The target is dynein light chain from Cyclophyllidea.

Target sequence: MKMASRYNRGRHSGKVYDITISIADMSKKMQDFIIEQVVECLNKGWHPKKMCRFIRERCNEKYGPSWDCFVSREYYGSFAYVPRHLIGFELNGLSFLIFKGT

Starting minibinder: EEKLAKVILYDKETDEVLAIITFRLPAGEELFISPAESTYVKIDDGFHMEKDDDGNVVIRPIE

Modelled complex:
Amino acid sequence: MKMASRYNRGRHSGKVYDITISIADMSKKMQDFIIEQVVECLNKGWHPKKMCRFIRERCNEKYGPSWDCFVSREYYGSFAYVPRHLIGFELNGLSFLIFKGT
Amino acid sequence: EEKLAKVILYDKETDEVLAIITFRLPAGEELFISPAESTYVKIDDGFHMEKDDDGNVVIRPIE
């Protein structure tokens, strides 16, 4: 069974973004930080490519290198990652995959 | 038409395989990757890969 989480809010009231966490091996605090970065990007109207790069850089700053970020419709695969440092979420029909590599 | 892109991430210093990820990437769509500074990316035949000045990668089906 797959579980999904919904997050909302830009800083401008009334805006709701449909962000669904598809996979997470990550603390709630770290998930919240990443979602905050996503919302900030959406409020700025940034293209998914710019969002992906921005979030990776913010993760490097906050939690140390070496983060990778992917954007596509769908993915499958194995990941070698630092335990507790992987998140995947869906937004606007696109899949974002973010993890800290070993 | 569905195409599956197998992406392999390598450590730049050791050439060790770090990740193998398969993406569904049909014609007209693209895969964007912002890899860690310590990694490089390779892709299967059948896909075109472009790097930008910031080290980001865009992958598209050849056809």
């Amino acid at each position: 069974m797959k579980m999904a989480s919904r997050y909302n809010r830009g800083r401008h009231s009334g805006k709701v973004y449909d962000i669904t966490i598809s996979i997470a091996d990550m603390s709630k605090k770290m998930q919240d930080f990443i979602i905050e970065q996503v919302v900030e990007c959406l409020n700025k109207g940034w293209h998914p490519k710019k969002m992906c790069r921005f979030i990776r850089e913010r993760c490097n700053e906050k939690y140390g290198p070496s983060w990778d970020c992917f954007v596509s419709r769908e993915y499958y695969g194995s990941f070698a990652y630092v335990p507790r440092h992987l998140i995947g979420f869906e937004l606007n029909g696109l899949s974002f995959l973010i993890f800290k590599g070993t | 038409e569905e195409k599956l892109a197998k992406v392999i991430l390598y450590d730049k210093e050791t050439d060790e395989v770090l990740a193998i990820i398969t993406f569904r990437l049909p014609a007209g769509e693209e895969l964007f990757i912002s890899p860690a500074e310590s990694t490089y990316v390779k892709i299967d035949d059948g896909f075109h890969m472009e790097k930008d000045d910031d080290g980001n990668v865009v992958i598209r089906p050849i056809e």

Every structure and every effect on binding described here comes from computation, not experiment.

The first design changes the binder by L4E and F23M and is predicted to be a worse binder. Position 4 only grazes target Y76 either way, and M23 meets the same target residues as F23 did: F70, S72 and Y75. A flexible methionine may fill this aromatic patch less well than a ring, though the changes are not separated. The starting sequence remains the baseline.

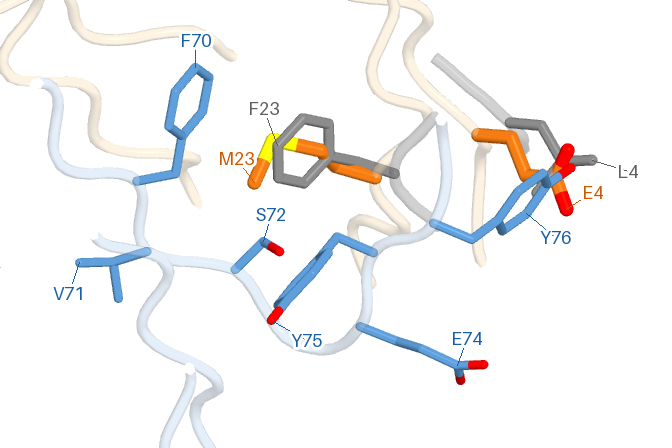
F23M and L4E near target F70, S72, Y75 and Y76, with old side chains gray, new ones orange and target residues blue. Dashes in these pictures mark polar contacts in a single prediction; the text goes by what most predictions agree on, which may be fewer bonds.

The predicted effect of L9A with D54R on affinity is strongly detrimental. In the baseline, binder L9 rests on target F70 and D54 skims target R53. The new complex cannot be modelled reliably, so lost hydrophobic cover and repulsion between arginines are only possible explanations.

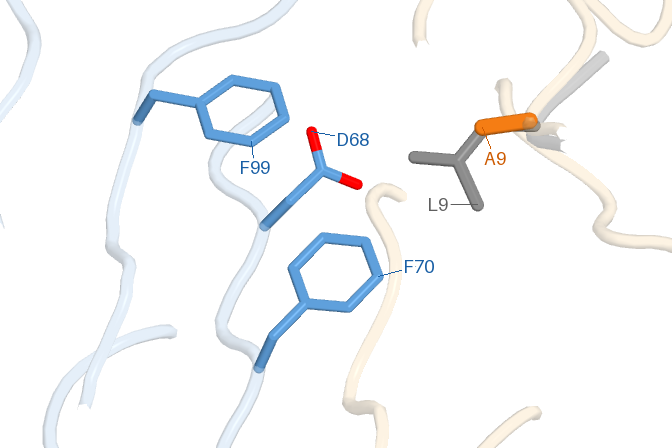
L9A near target D68, F70 and F99.

With N56D, interaction with the target is predicted to be favoured. The asparagine hardly reached R53 on the target helix, whereas the aspartate lies against it and forms a salt bridge, which probably explains the gain. Nearby, target K49 switches its salt bridge from binder E30 to D52. N56D joins the baseline.

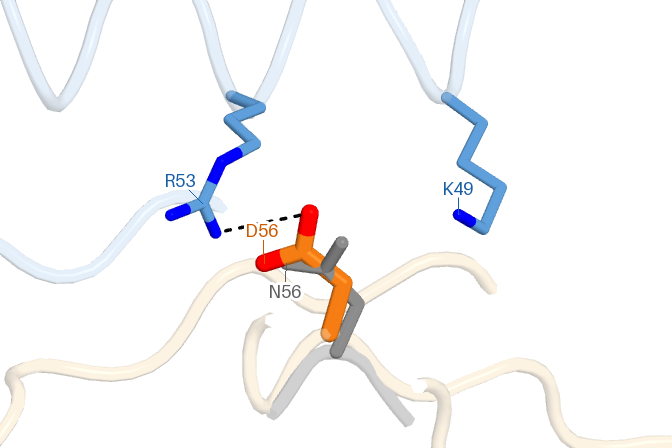
N56D near target K49 and R53.

A5L with I33V gives a worse predicted binder. Position 5 has no steady contact either way, and V33 still meets target F70, perhaps less fully than the larger isoleucine. Binder L18 and I20 also lose their backbone hydrogen bonds to target A80 and S78.

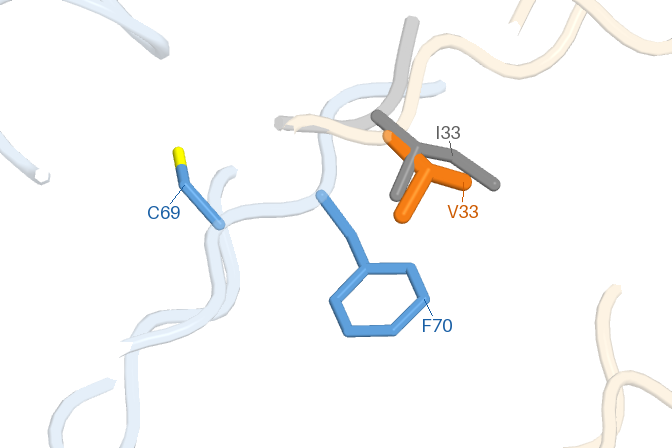
I33V near target C69 and F70.

The expected effect of A36P, I43V and D56N on affinity is strongly detrimental, and no dependable bound structure emerges. Proline lacks the amide hydrogen that binder A36 can offer as it bonds to target W67 and D68, while D56N removes the charge paired with target R53. Either could matter; position 43 had no steady contact.

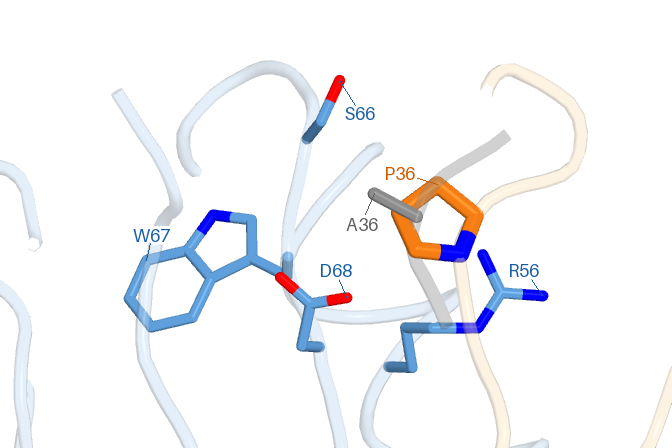
A36P near target S66, W67 and D68.

With L18Y, F23W and F32Y, the modelled interaction is essentially unaffected. Y18 adds a hydrogen bond to target D68 and contacts with F99, G101 and T102. W23 extends to target E74 and L97, and Y32 keeps the phenylalanine's partners. Larger aromatics seem tolerated together, but the extra contacts bring no clear gain and the baseline stands.

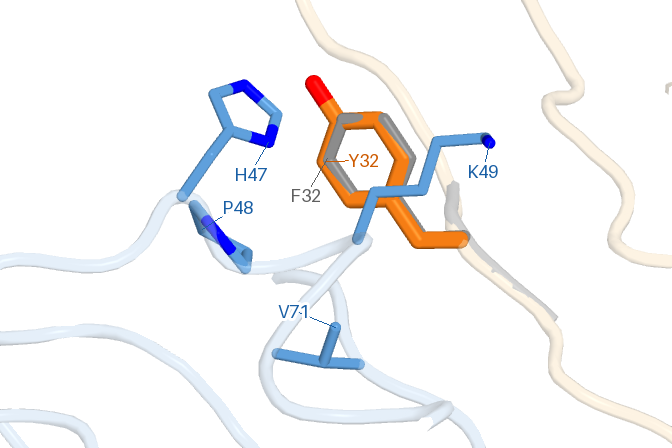
F32Y near target H47, P48, K49 and V71.

I20K with A36P is predicted to make a much worse binder. K20 keeps the backbone bond to target S78. P36 sits against target S66, W67 and D68 but loses the alanine's hydrogen bonds to W67 and D68, making it the likelier cause.

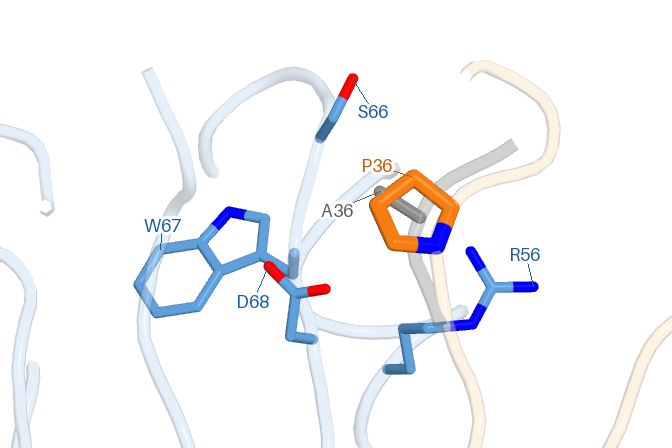
A36P beside target R56, S66, W67 and D68.

The computed effect of L18M, T22F and A36H on affinity is strongly detrimental. F22 holds target Y76 as the threonine did, but M18 loses backbone pairing with target A80. H36 gains a hydrogen bond to target S66 while losing the pairing with W67. These backbone losses may outweigh the new bond.

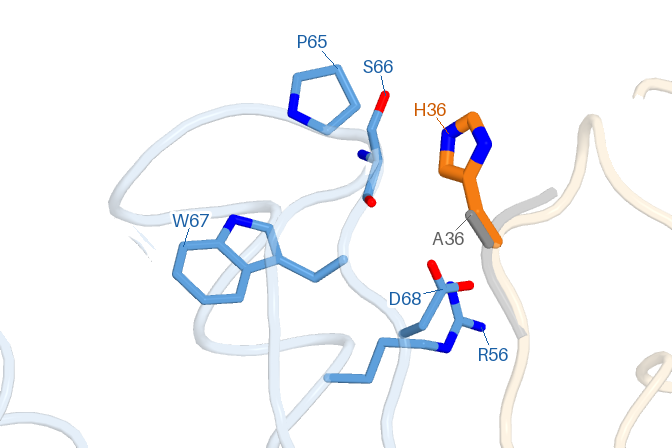
A36H near target P65, S66, W67 and D68.

With E30D and E37L, interaction is predicted to be strongly disfavoured. Both loop positions are marginal before and after, with 30 near target V71 and 37 near target R56. Removing an acid beside that arginine may cost some attraction, but the contacts do not explain so large a drop.

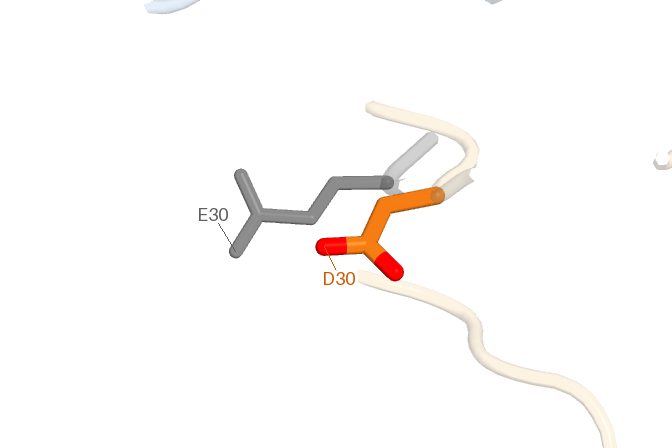
E30D, with no target residue close enough to draw.

I20N with S34E yields a much worse binder in the prediction. N20 retains the backbone bond to target S78. E34 still pairs with target C69 but loses the serine's hydrogen bond to target R56, and binder F32 comes away from target V71. Glutamate may be too long for this spot against the helix.

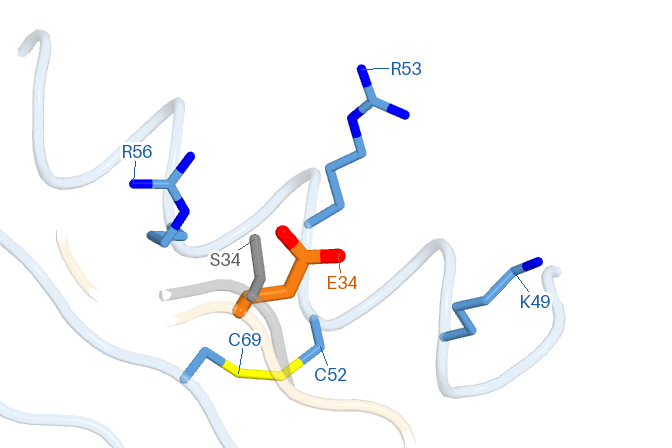
S34E near target C52, R53, R56 and C69.

For L4W, R24Y and L31Y, the predicted effect on affinity is strongly detrimental. W4 gains contact with target E74 and Y76, and Y31 spreads across target V71, S72 and R73. Y24, however, gives up the arginine's salt bridge to target E74. The added bulk may fit poorly or fail to compensate for that charge pair.

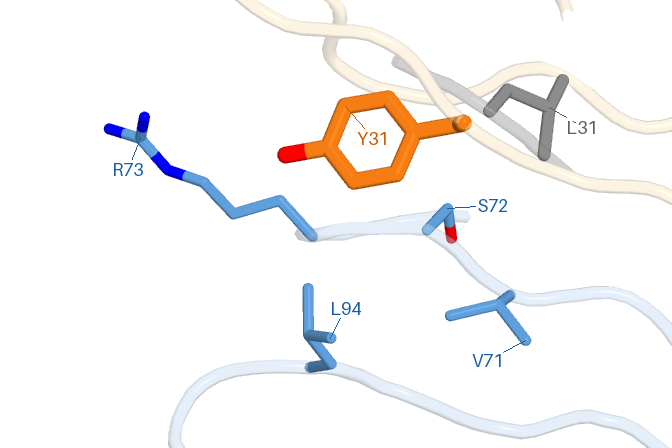
L31Y near target V71, S72, R73 and L94.

With A36P alone, the modelled interaction is strongly disfavoured. The hydrogen bonds to target W67 and D68 disappear again, and further away binder L9 leaves target F70 and L18 unpairs from target A80. Proline is thus enough for a large loss, probably because it disrupts backbone bonding at this loop.

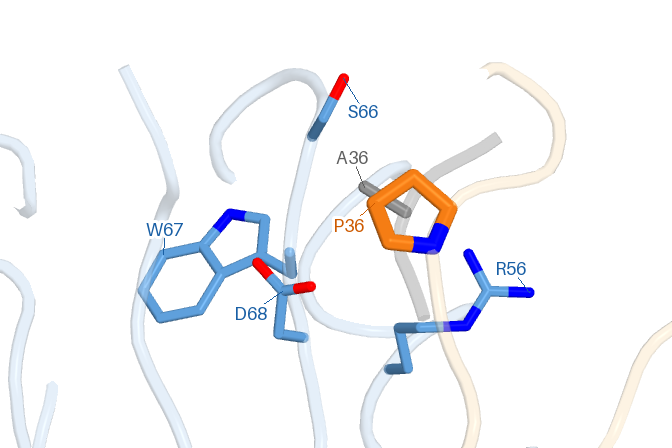
A36P alongside target S66, W67 and D68.

L18I is expected to give a worse binder. Both residues pair with the backbone of target A80, and no contact is lost elsewhere, so the contacts leave this result unexplained.

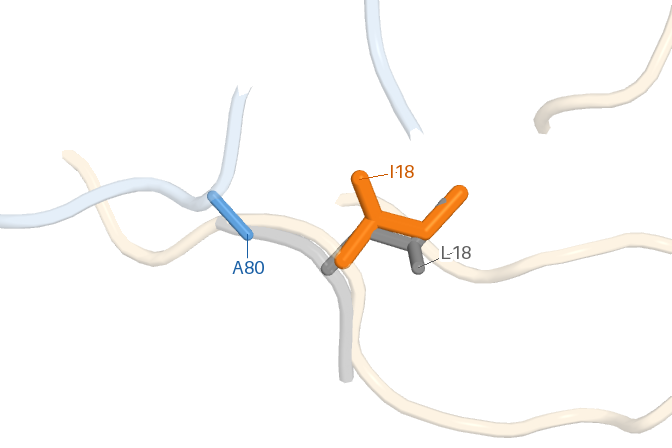
L18I near target A80.

The predicted effect of E2D, L31V and S38N on affinity is beneficial. Position 2 still has no steady partner, V31 meets target S72 as the leucine did, and position 38 still only brushes target S66. Nothing in the contacts singles out a cause. All three changes enter the baseline.

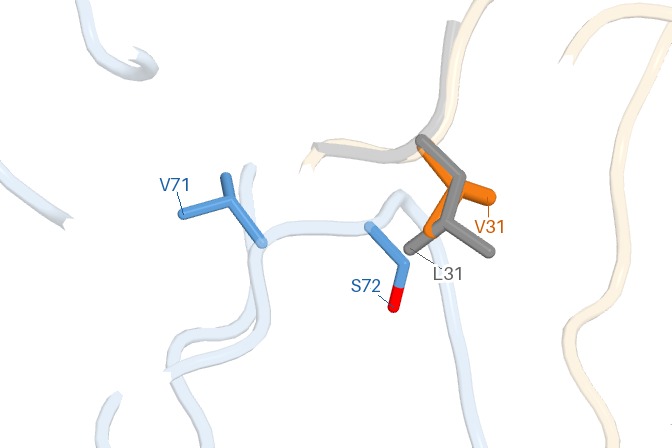
L31V near target V71 and S72.

With A19N and D54N, interaction is expected to be favoured. Where A19 touched target F79, N19 lies against target A80 and F99 and hydrogen bonds to the A80 backbone. N54 keeps the aspartate's contacts with target R53, and binder E37 gains a hydrogen bond to target N60. The bond from N19 plausibly helps, though it is not tested alone. Both changes are kept.

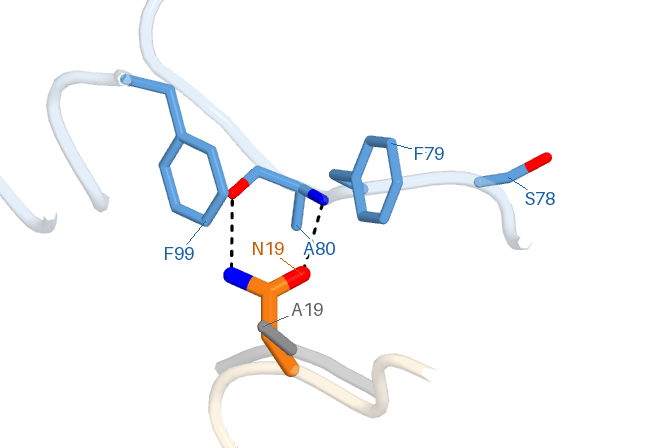
A19N near target S78, F79, A80 and F99.

I33W makes a much worse predicted binder. Tryptophan keeps the contact with target F70 and adds a hydrogen bond to target D68, so the contacts alone do not explain the loss. Together with the earlier design containing valine, this suggests a space suited to isoleucine's size.

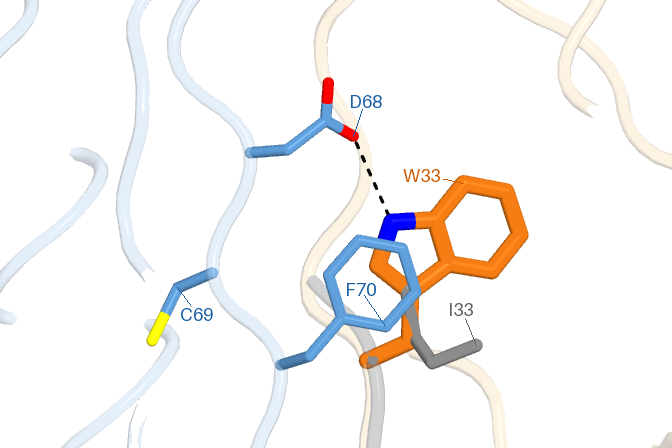
I33W near target D68, C69 and F70.

Little effect on affinity is expected from F23H with E29D. H23 keeps the ring's contacts with target F70, S72 and Y75 and adds a hydrogen bond to S72. The shorter D29 stops lying along target R73 but retains the salt bridge. Preserving a ring and a charge appears sufficient, and the baseline stays as it is.

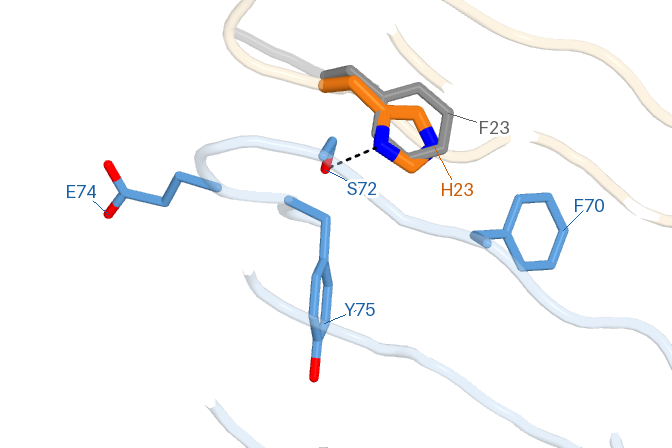
F23H near target F70, S72, E74 and Y75.

N19L with F32L is computed to be a much worse binder. L19 trades the hydrogen bond to target A80 for hydrophobic contact with target F70 and F79, while still touching F99. L32 keeps its backbone pairing with target V71 but no longer reaches H47. Either the lost bond or the lost ring could be responsible.

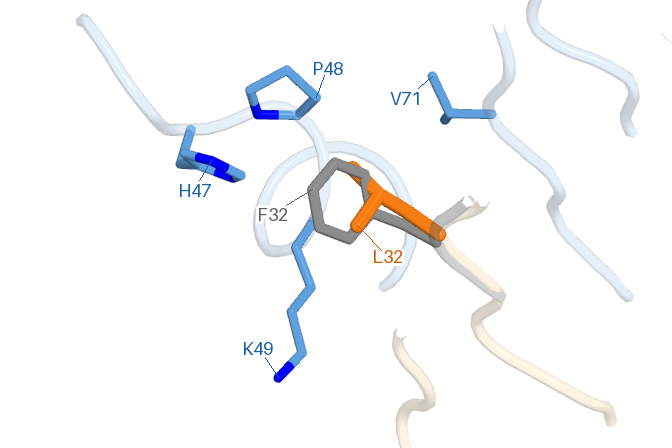
F32L near target H47, P48, K49 and V71.

The modelled effect of P26G with T39V on affinity is beneficial. G26 just reaches target R73, where the proline had no steady contact, and position 39 stays at the fringe of target D68. Binder D2 gains a salt bridge to target R73, and N38 a hydrogen bond to target S66, so the benefit may be indirect. Both changes are kept.

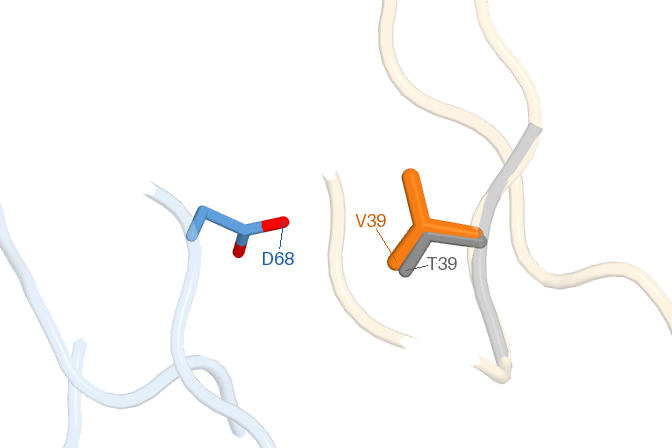
T39V near target D68.

The best design overall carries E2D, A19N, P26G, L31V, S38N, T39V, D54N and N56D. It is predicted to bind far better than the start, with a confidently modelled interface.

Final sequence: EDKLAKVILYDKETDEVLNIITFRLGAGEEVFISPAENVYVKIDDGFHMEKDDNGDVVIRPIE

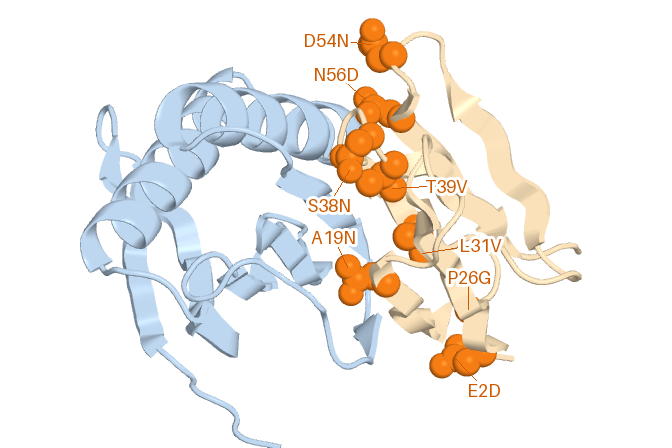
The final complex, with the target pale blue, the binder pale orange and side chains that differ from the start as orange spheres.

The predictions favour a binder whose backbone pairs with the target's exposed strands: binder positions 22 and 24 with target Y76 and E74, and positions 32, 34 and 36 with target V71, C69 and W67. Binder L9, I21, F23 and I33 cover target F70. Position 33 does best as isoleucine, while 23 and 32 appear to suit aromatic rings, with some freedom over which.

Around this core, the clearest predicted gain is an aspartate at binder position 56, facing target R53. Designs with several changes also point, less certainly, to an acid at 29 for target R73, arginine at 24 for target E74, asparagine at 19 for the target A80 backbone, and serine at 34 and glutamate at 37 near target R56. The predictions argue against proline at 36, tryptophan at 33 and isoleucine at 18, and against adding bulk at the expense of backbone pairing or salt bridges.